# Mutating a nanobody against a lipoate–protein ligase

The target is a lipoate–protein ligase from the TACK group of archaea, or possibly one domain of that protein. The site is largely helical, with a tryptophan and a leucine set among several acidic side chains.

Target sequence: MKVIRSKAGKTLEIRLELDGNLIKEVEISGDFMVFPSDAIEELERKLKGRALGEHEGVVREVLRKAELVGITEDDIIDAIWDVAGS

Starting nanobody (VHH): QVQLVESGGGSVQAGGSLRLSCAASGSITSIRNMGWYRQAPGKQRELVAAIFGEVGIYYADFVKGRFTISRDNAKNTVYLQMNSLKPEDTAVYYCKALVSLSGSGGRYGYYWGQGTQVTVSS

Structure prediction before any mutation:
Amino acid sequence: MKVIRSKAGKTLEIRLELDGNLIKEVEISGDFMVFPSDAIEELERKLKGRALGEHEGVVREVLRKAELVGITEDDIIDAIWDVAGS
Amino acid sequence: QVQLVESGGGSVQAGGSLRLSCAASGSITSIRNMGWYRQAPGKQRELVAAIFGEVGIYYADFVKGRFTISRDNAKNTVYLQMNSLKPEDTAVYYCKALVSLSGSGGRYGYYWGQGTQVTVSS
Repeated sequence: MKVIRSKAGKTLEIRLELDGNLIKEVEISGDFMVFPSDAIEELERKLKGRALGEHEGVVREVLRKAELVGITEDDIIDAIWDVAGS
Repeated sequence: QVQLVESGGGSVQAGGSLRLSCAASGSITSIRNMGWYRQAPGKQRELVAAIFGEVGIYYADFVKGRFTISRDNAKNTVYLQMNSLKPEDTAVYYCKALVSLSGSGGRYGYYWGQGTQVTVSS
């Protein structure tokens, strides 16, 4: 489990629990906005049980229907990799 | 300044093999979370394989045991050995890595290479 800060001048916090390469739990938070407001919760739910690497596609699929303000899909994808590789 | 430079692309017949290399240059303190992506015309860029942490390795499902990612830490180089190539593997292959530069105060950034063309003829 790890928490990191955003590298794009925003706060993006990732708490990640892995079982091997599988995502057991993930929490995504920070000083960004998302519409609809439950899109991040849906993303967290859909990431559960996925292998690392698969998260890239899941992030893009879930957030394609959403608007992010303050961060990008790439920021989330890259933050998950950073936490996992620490 | 960091540059990631791919090499080893080219044209081969179906069933053939290629070995891609991605070498990092510049004043690098650390490099990690190295991966290969590919993009075919009209398609989105997709992750092929990645090395992360000390021993973590990911392969996309379409690889099906045909490709092997590896690294040489002494050379700051990552490789993709591609065997049993299919026409569907035709794409530009890119490397991506998380890099910390000398004098950055320990900060990391992601960098992309320029890409190398792989063409597989039937």

Every structure and binding effect described here is computed rather than measured. Residues are numbered sequentially along each chain, not by an antibody scheme.

In the starting model, the binder's CDR2 residues Ala50, Phe52 and Tyr58, with framework Leu47, cover a patch around target Leu52, Gly53 and Trp81. Binder Arg32 and Lys96 form salt bridges with target Asp82 and Asp78, respectively, and binder Asn33, Tyr37 and Ile57 add hydrogen bonds. Each round mutates the working design, meaning the best so far, and is judged against it.

## Round 1: Tyr58→Arg

Tyr58→Arg is predicted to be strongly affinity-lowering. The CDR2 tyrosine rests against target Leu52 and Gly53, whereas the arginine variant cannot be placed reliably on the target. A flexible, charged side chain is probably a poor substitute for a ring on this uncharged patch. Tyr58 stays.

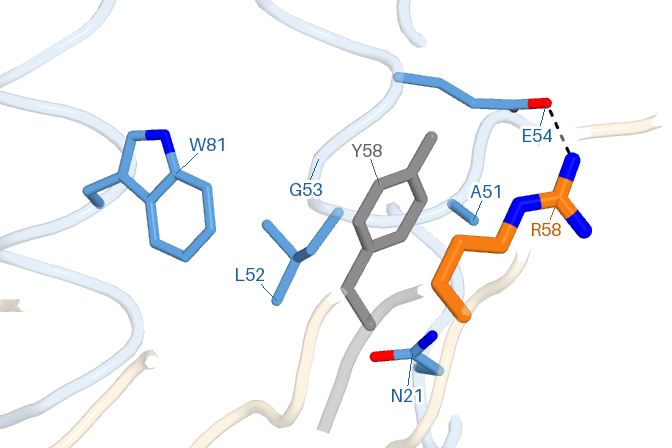
Tyr58→Arg near target Leu52, Gly53 and Glu54, with the old side chain gray, the new one orange and target residues blue. These views use one predicted model apiece and draw its polar contacts as dashes; the description keeps to bonds found in a majority of the models.

## Round 2: Arg32→Gly

If you make Arg32→Gly, predicted binding drops sharply. In CDR1, the arginine pairs with target Asp82 and hydrogen-bonds to the backbone of target Gly85. Glycine offers neither side-chain interaction and may loosen the loop, but without a dependable model of the complex these causes cannot be separated. The mutation is dropped.

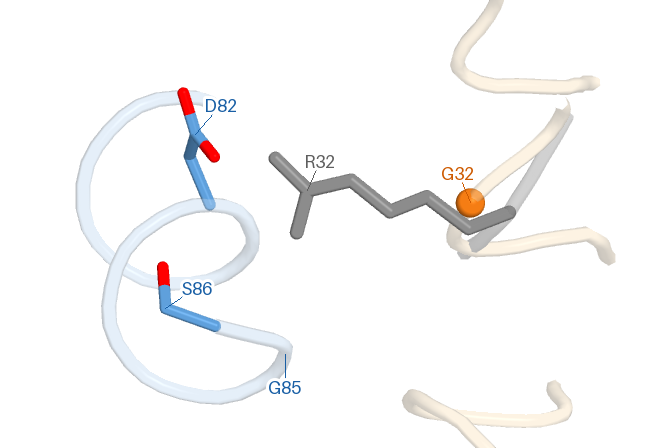
Arg32→Gly, laid onto the earlier design's pose, with target Asp82, Gly85 and Ser86.

## Round 3: Gly53→Glu

The Gly53→Glu variant's modelled affinity sinks far below that of the working design. The binder's Gly53, in CDR2, only grazes target Gly85, and the variant finds no convincing bound position. Glutamate might crowd the loop or be repelled by the acidic site. Glycine remains.

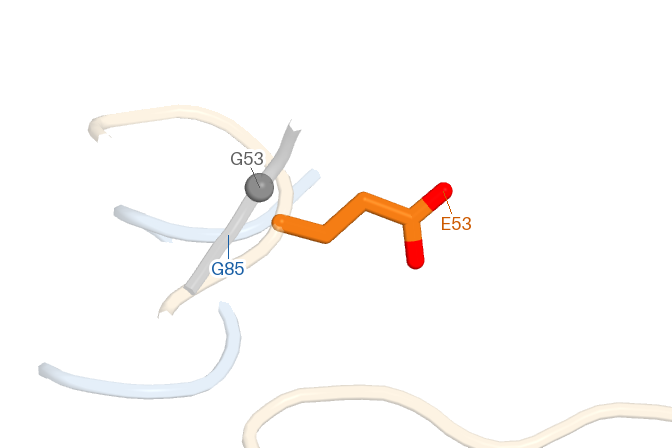
Binder Gly53→Glu, laid onto the earlier design's pose, with target Gly85.

## Round 4: Tyr58→Val

Tyr58→Val is a large predicted loss for binding. Valine is nonpolar but may be too short to replace the ring against target Leu52 and Gly53. The variant's placement is too uncertain to confirm this, and it is set aside.

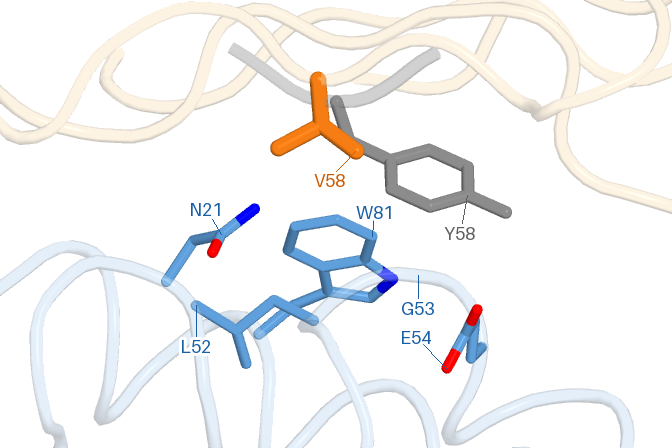
Tyr58→Val beside target Asn21, Leu52 and Gly53.

## Round 5: Tyr58→Leu

Tyr58→Leu is computed to weaken affinity greatly. Leucine is longer than valine, yet again no trustworthy complex emerges. Hydrophobic character alone seems insufficient to replace tyrosine's fit over target Leu52 and Gly53, and the starting sequence remains the working design.

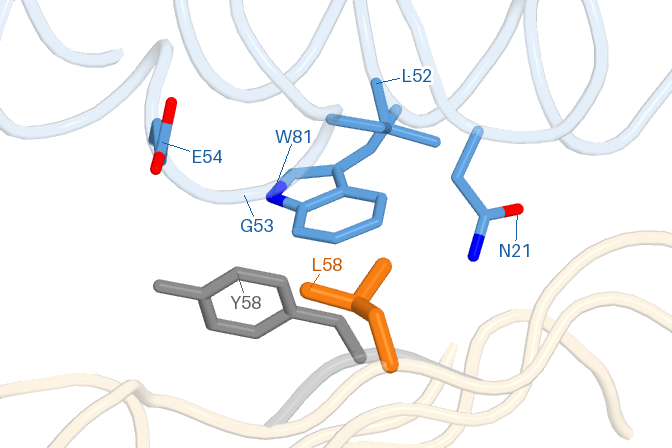
Tyr58→Leu with target Leu52, Gly53 and Trp81.

## Round 6: Tyr110→Trp

With Tyr110→Trp, predicted binding goes up. The CDR3 tyrosine lies against target Asp78; tryptophan keeps that contact and also reaches target Trp81. Its larger ring plausibly buries more surface, outweighing the loss of binder Arg32's hydrogen bond to target Gly85. Trp110 is carried forward.

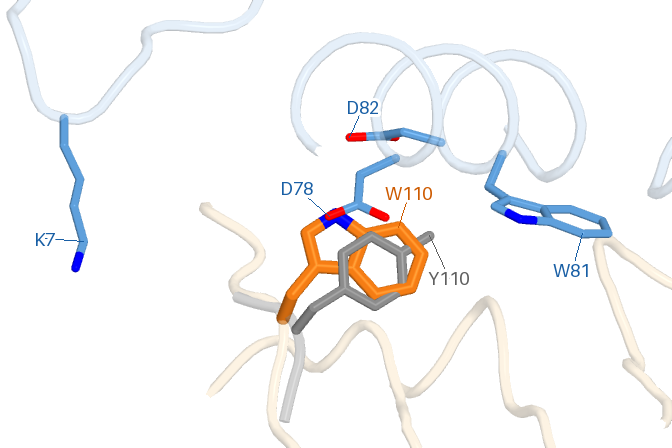
Tyr110→Trp with target Asp78, Trp81 and Asp82.

## Round 7: Phe52→Leu

The Phe52→Leu variant's affinity is expected to fall well below the working design's. This CDR2 phenylalanine spans target Leu52 and Trp81, and the variant has no reliably modelled binding arrangement. A broad, flat ring probably bridges those side chains better than leucine can. Phe52 is retained.

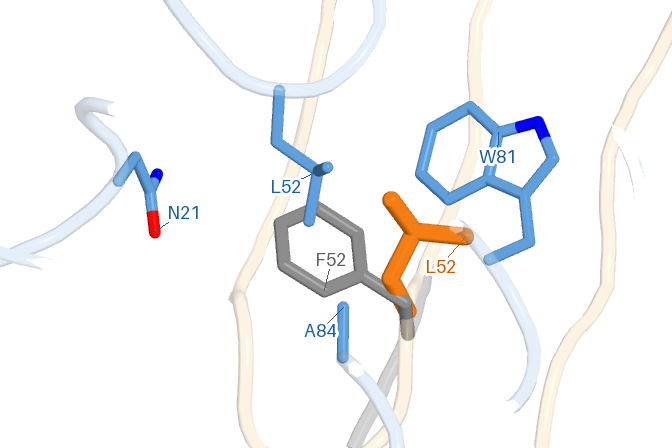
Binder Phe52→Leu, laid onto the earlier design's pose, with target Leu52, Trp81 and Ala84.

## Round 8: Tyr108→Lys

Tyr108→Lys is a predicted gain for binding. The tyrosine, in CDR3, makes no consistent contact, while lysine forms a salt bridge with target Asp82. It also comes close to the like charge of target Lys2, but the attraction apparently outweighs that cost. Lys108 joins the working design.

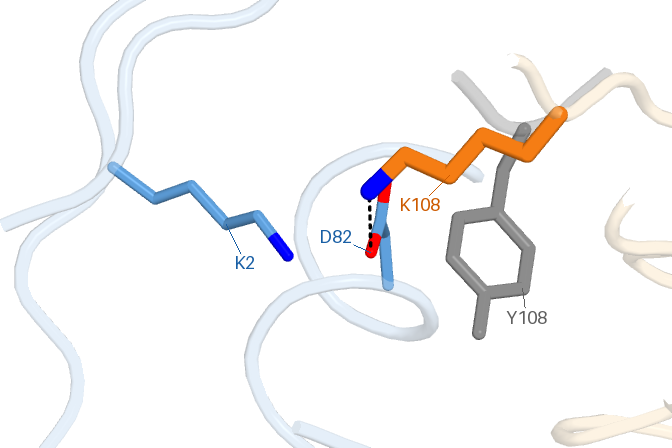
Tyr108→Lys with target Lys2 and Asp82.

## Round 9: Gly56→Ile

Gly56→Ile is modelled as strongly affinity-lowering. This CDR2 glycine just brushes target Asn21, and with isoleucine the binder's position becomes uncertain. A bulky, branched residue may not suit the local backbone shape. Gly56 stays.

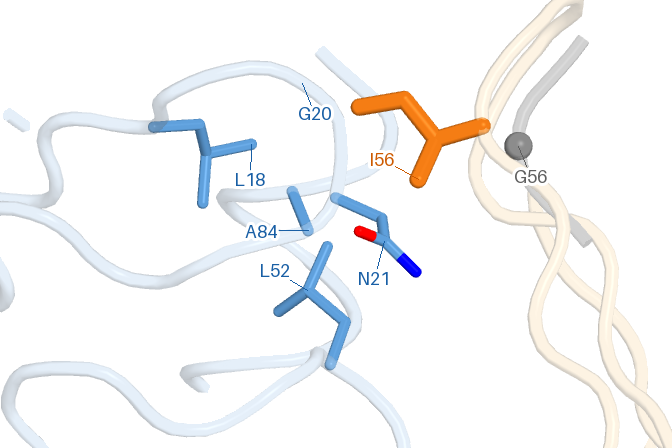
Gly56→Ile with target Gly20, Asn21 and Leu52.

## Round 10: Tyr58→Ile

If you make Tyr58→Ile, predicted binding roughly stays put. Isoleucine keeps the contact with target Leu52 and trades target Gly53 for Asn21. Elsewhere, binder Phe52 gains contact with target Gly85, binder Leu47 loses target Glu56, and binder Asp61 approaches the like-charged target Glu54.

These shifts may cancel out. Valine and leucine were tried before Trp110 and Lys108 arrived, so the tolerance could reflect either isoleucine's shape or a better-supported interface. The working design keeps tyrosine.

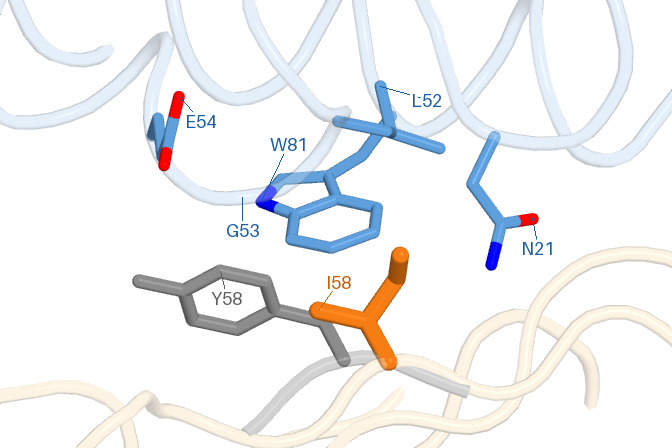
Tyr58→Ile with target Asn21, Leu52 and Gly53.

## Round 11: Asn33→Val

The Asn33→Val variant's computed affinity rises above that of the working design. In CDR1, asparagine hydrogen-bonds to the backbone of target Trp81; valine instead nestles against that residue, while binder Leu47 loses its own contact with it. Nonpolar packing may be worth more here than a hydrogen bond whose partners must first shed water. Val33 is adopted.

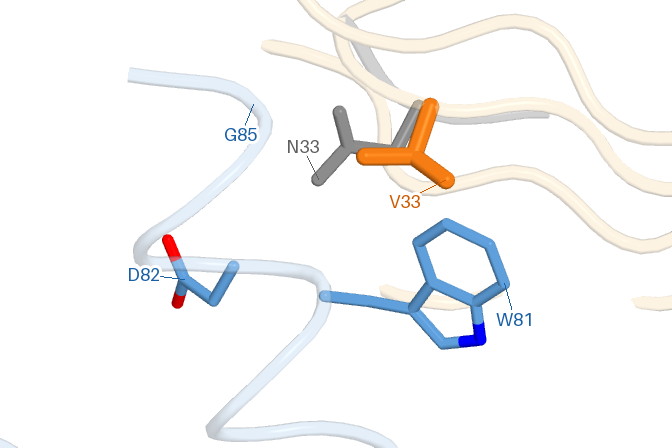
Asn33→Val with target Trp81, Asp82 and Gly85.

## Round 12: Arg32→Gln

Arg32→Gln is predicted to be about binding-neutral. By now the arginine has no salt bridge with target Asp82, which pairs with binder Lys108, and it only skims target Gly85 and Ser86, as glutamine does. Binder Lys108 gains a hydrogen bond to target Ser86, while binder Phe52 loses target Ala84.

The contrast with round 2 could reflect the arginine's reduced role, or a penalty peculiar to glycine. Arg32 remains.

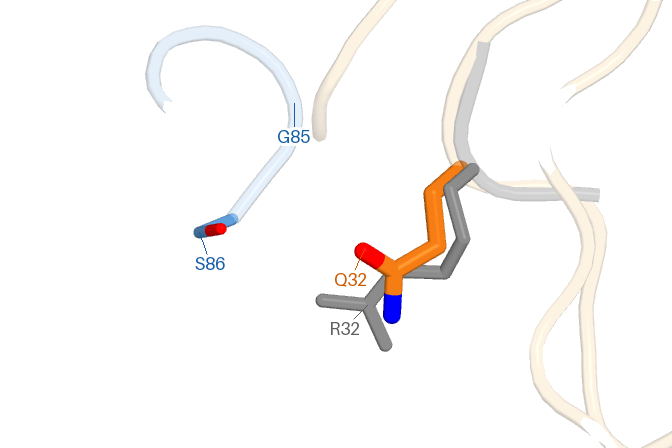
Arg32→Gln with target Gly85 and Ser86.

## Round 13: Gly56→Ile

Gly56→Ile, now alongside Val33, is again predicted to lower affinity sharply. Isoleucine makes fuller contact with target Asn21 than glycine does, but Asn21 loses both its hydrogen bond to the backbone of binder Ile57 and its contact with binder Phe52. The new contact seems to displace more valuable ones, and the mutation is discarded.

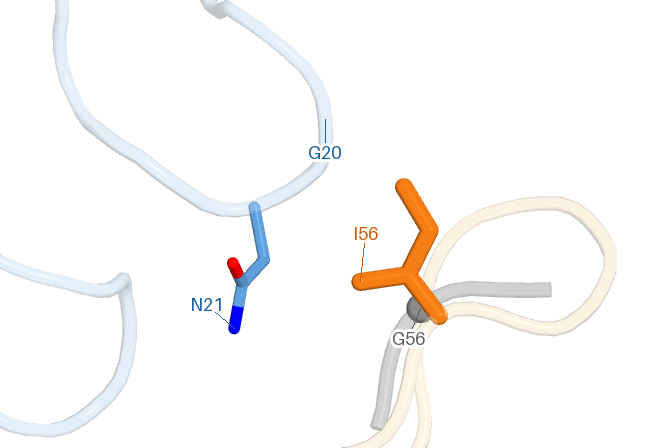
Gly56→Ile with target Gly20 and Asn21.

## Round 14: Arg32→Lys

With Arg32→Lys, modelled binding is little changed. Arginine lightly touches target Gly85 and Ser86, and lysine only Gly85. Binder Lys108 again picks up a hydrogen bond to target Ser86 without evident benefit. Position 32 now looks peripheral, and arginine is left in place.

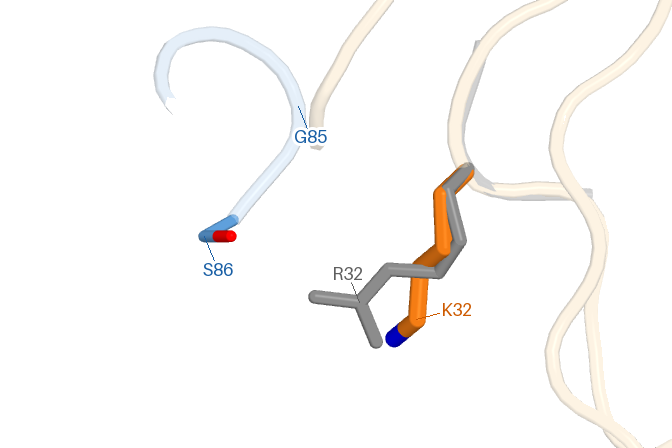
Arg32→Lys with target Gly85 and Ser86.

## Round 15: Tyr58→Asp

The Tyr58→Asp variant's predicted affinity falls far below the working design's. Tyrosine here covers target Leu52, Gly53 and Glu54. Aspartate keeps only Leu52, and binder Phe52 loses contact with target Asn21. Reduced coverage and a negative charge near target Glu54 probably both contribute. Tyrosine is kept.

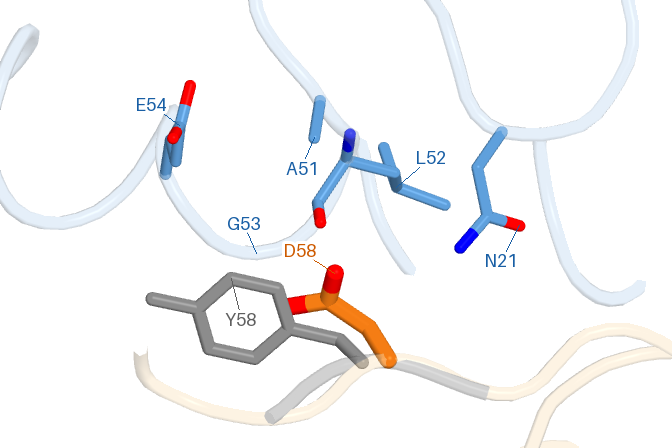
Tyr58→Asp with target Leu52, Gly53 and Glu54.

## Round 16: Lys96→Arg

Lys96→Arg is computed to be essentially neutral for binding. Either CDR3 side chain forms a salt bridge with target Asp78, suggesting that charge matters more than exact shape. Binder Leu47 regains contact with target Trp81, to no clear advantage. Lys96 stays.

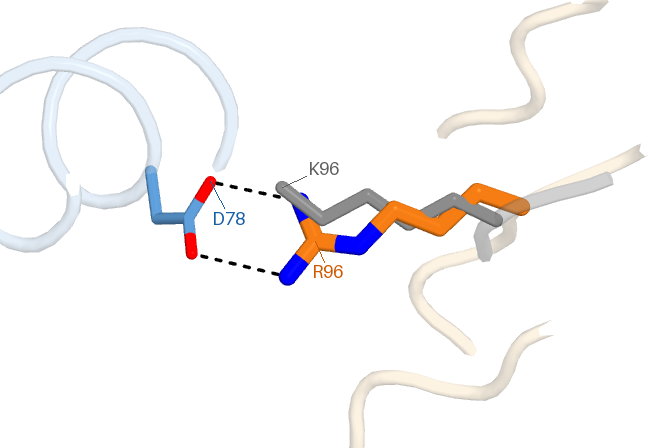
Lys96→Arg with target Asp78.

## The final design

The best design overall is Asn33→Val + Tyr108→Lys + Tyr110→Trp. It is predicted to bind far better than the starting nanobody, and its interface is modelled with confidence.

Final sequence: QVQLVESGGGSVQAGGSLRLSCAASGSITSIRVMGWYRQAPGKQRELVAAIFGEVGIYYADFVKGRFTISRDNAKNTVYLQMNSLKPEDTAVYYCKALVSLSGSGGRKGWYWGQGTQVTVSS

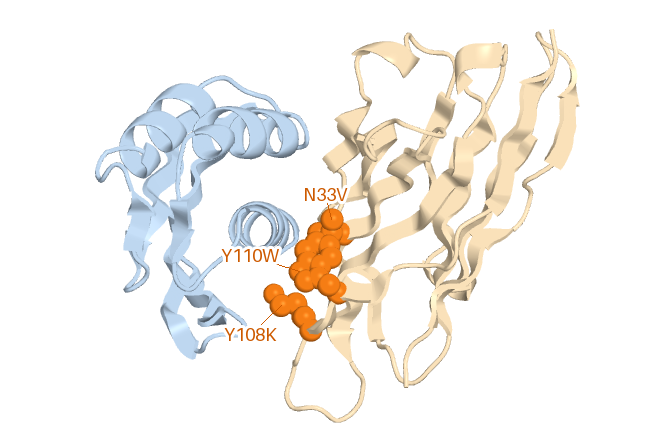
The whole final complex, target pale blue and binder pale orange, with the side chains of Val33, Lys108 and Trp110 as orange spheres.

## What this target wants from a binder

The predictions favor nonpolar side chains around target Trp81, supplied by binder Val33, Ala50, Phe52 and Trp110. Phenylalanine is preferred over leucine at position 52, and tryptophan over tyrosine at 110. Over target Leu52 and Gly53, binder Tyr58 is the best-supported choice; only isoleucine matches it, and in just the one background tried.

They also favor positive partners for the target's aspartates: lysine or arginine at binder position 96 for Asp78, and lysine at 108 for Asp82. Hydrogen bonds from binder Tyr37 to target Glu56, and from the binder's Ile57 backbone to target Asn21, persist in the final model, though neither binder residue is mutated. With the three adopted mutations present, binder position 32 accepts arginine, glutamine or lysine.

The predictions disfavor arginine, aspartate, valine or leucine at binder position 58, and glycine at 32, at least in the backgrounds tried. They also argue for preserving the binder's CDR2 glycines, since glutamate at 53 and isoleucine at 56 are costly even though those glycines hardly meet the target.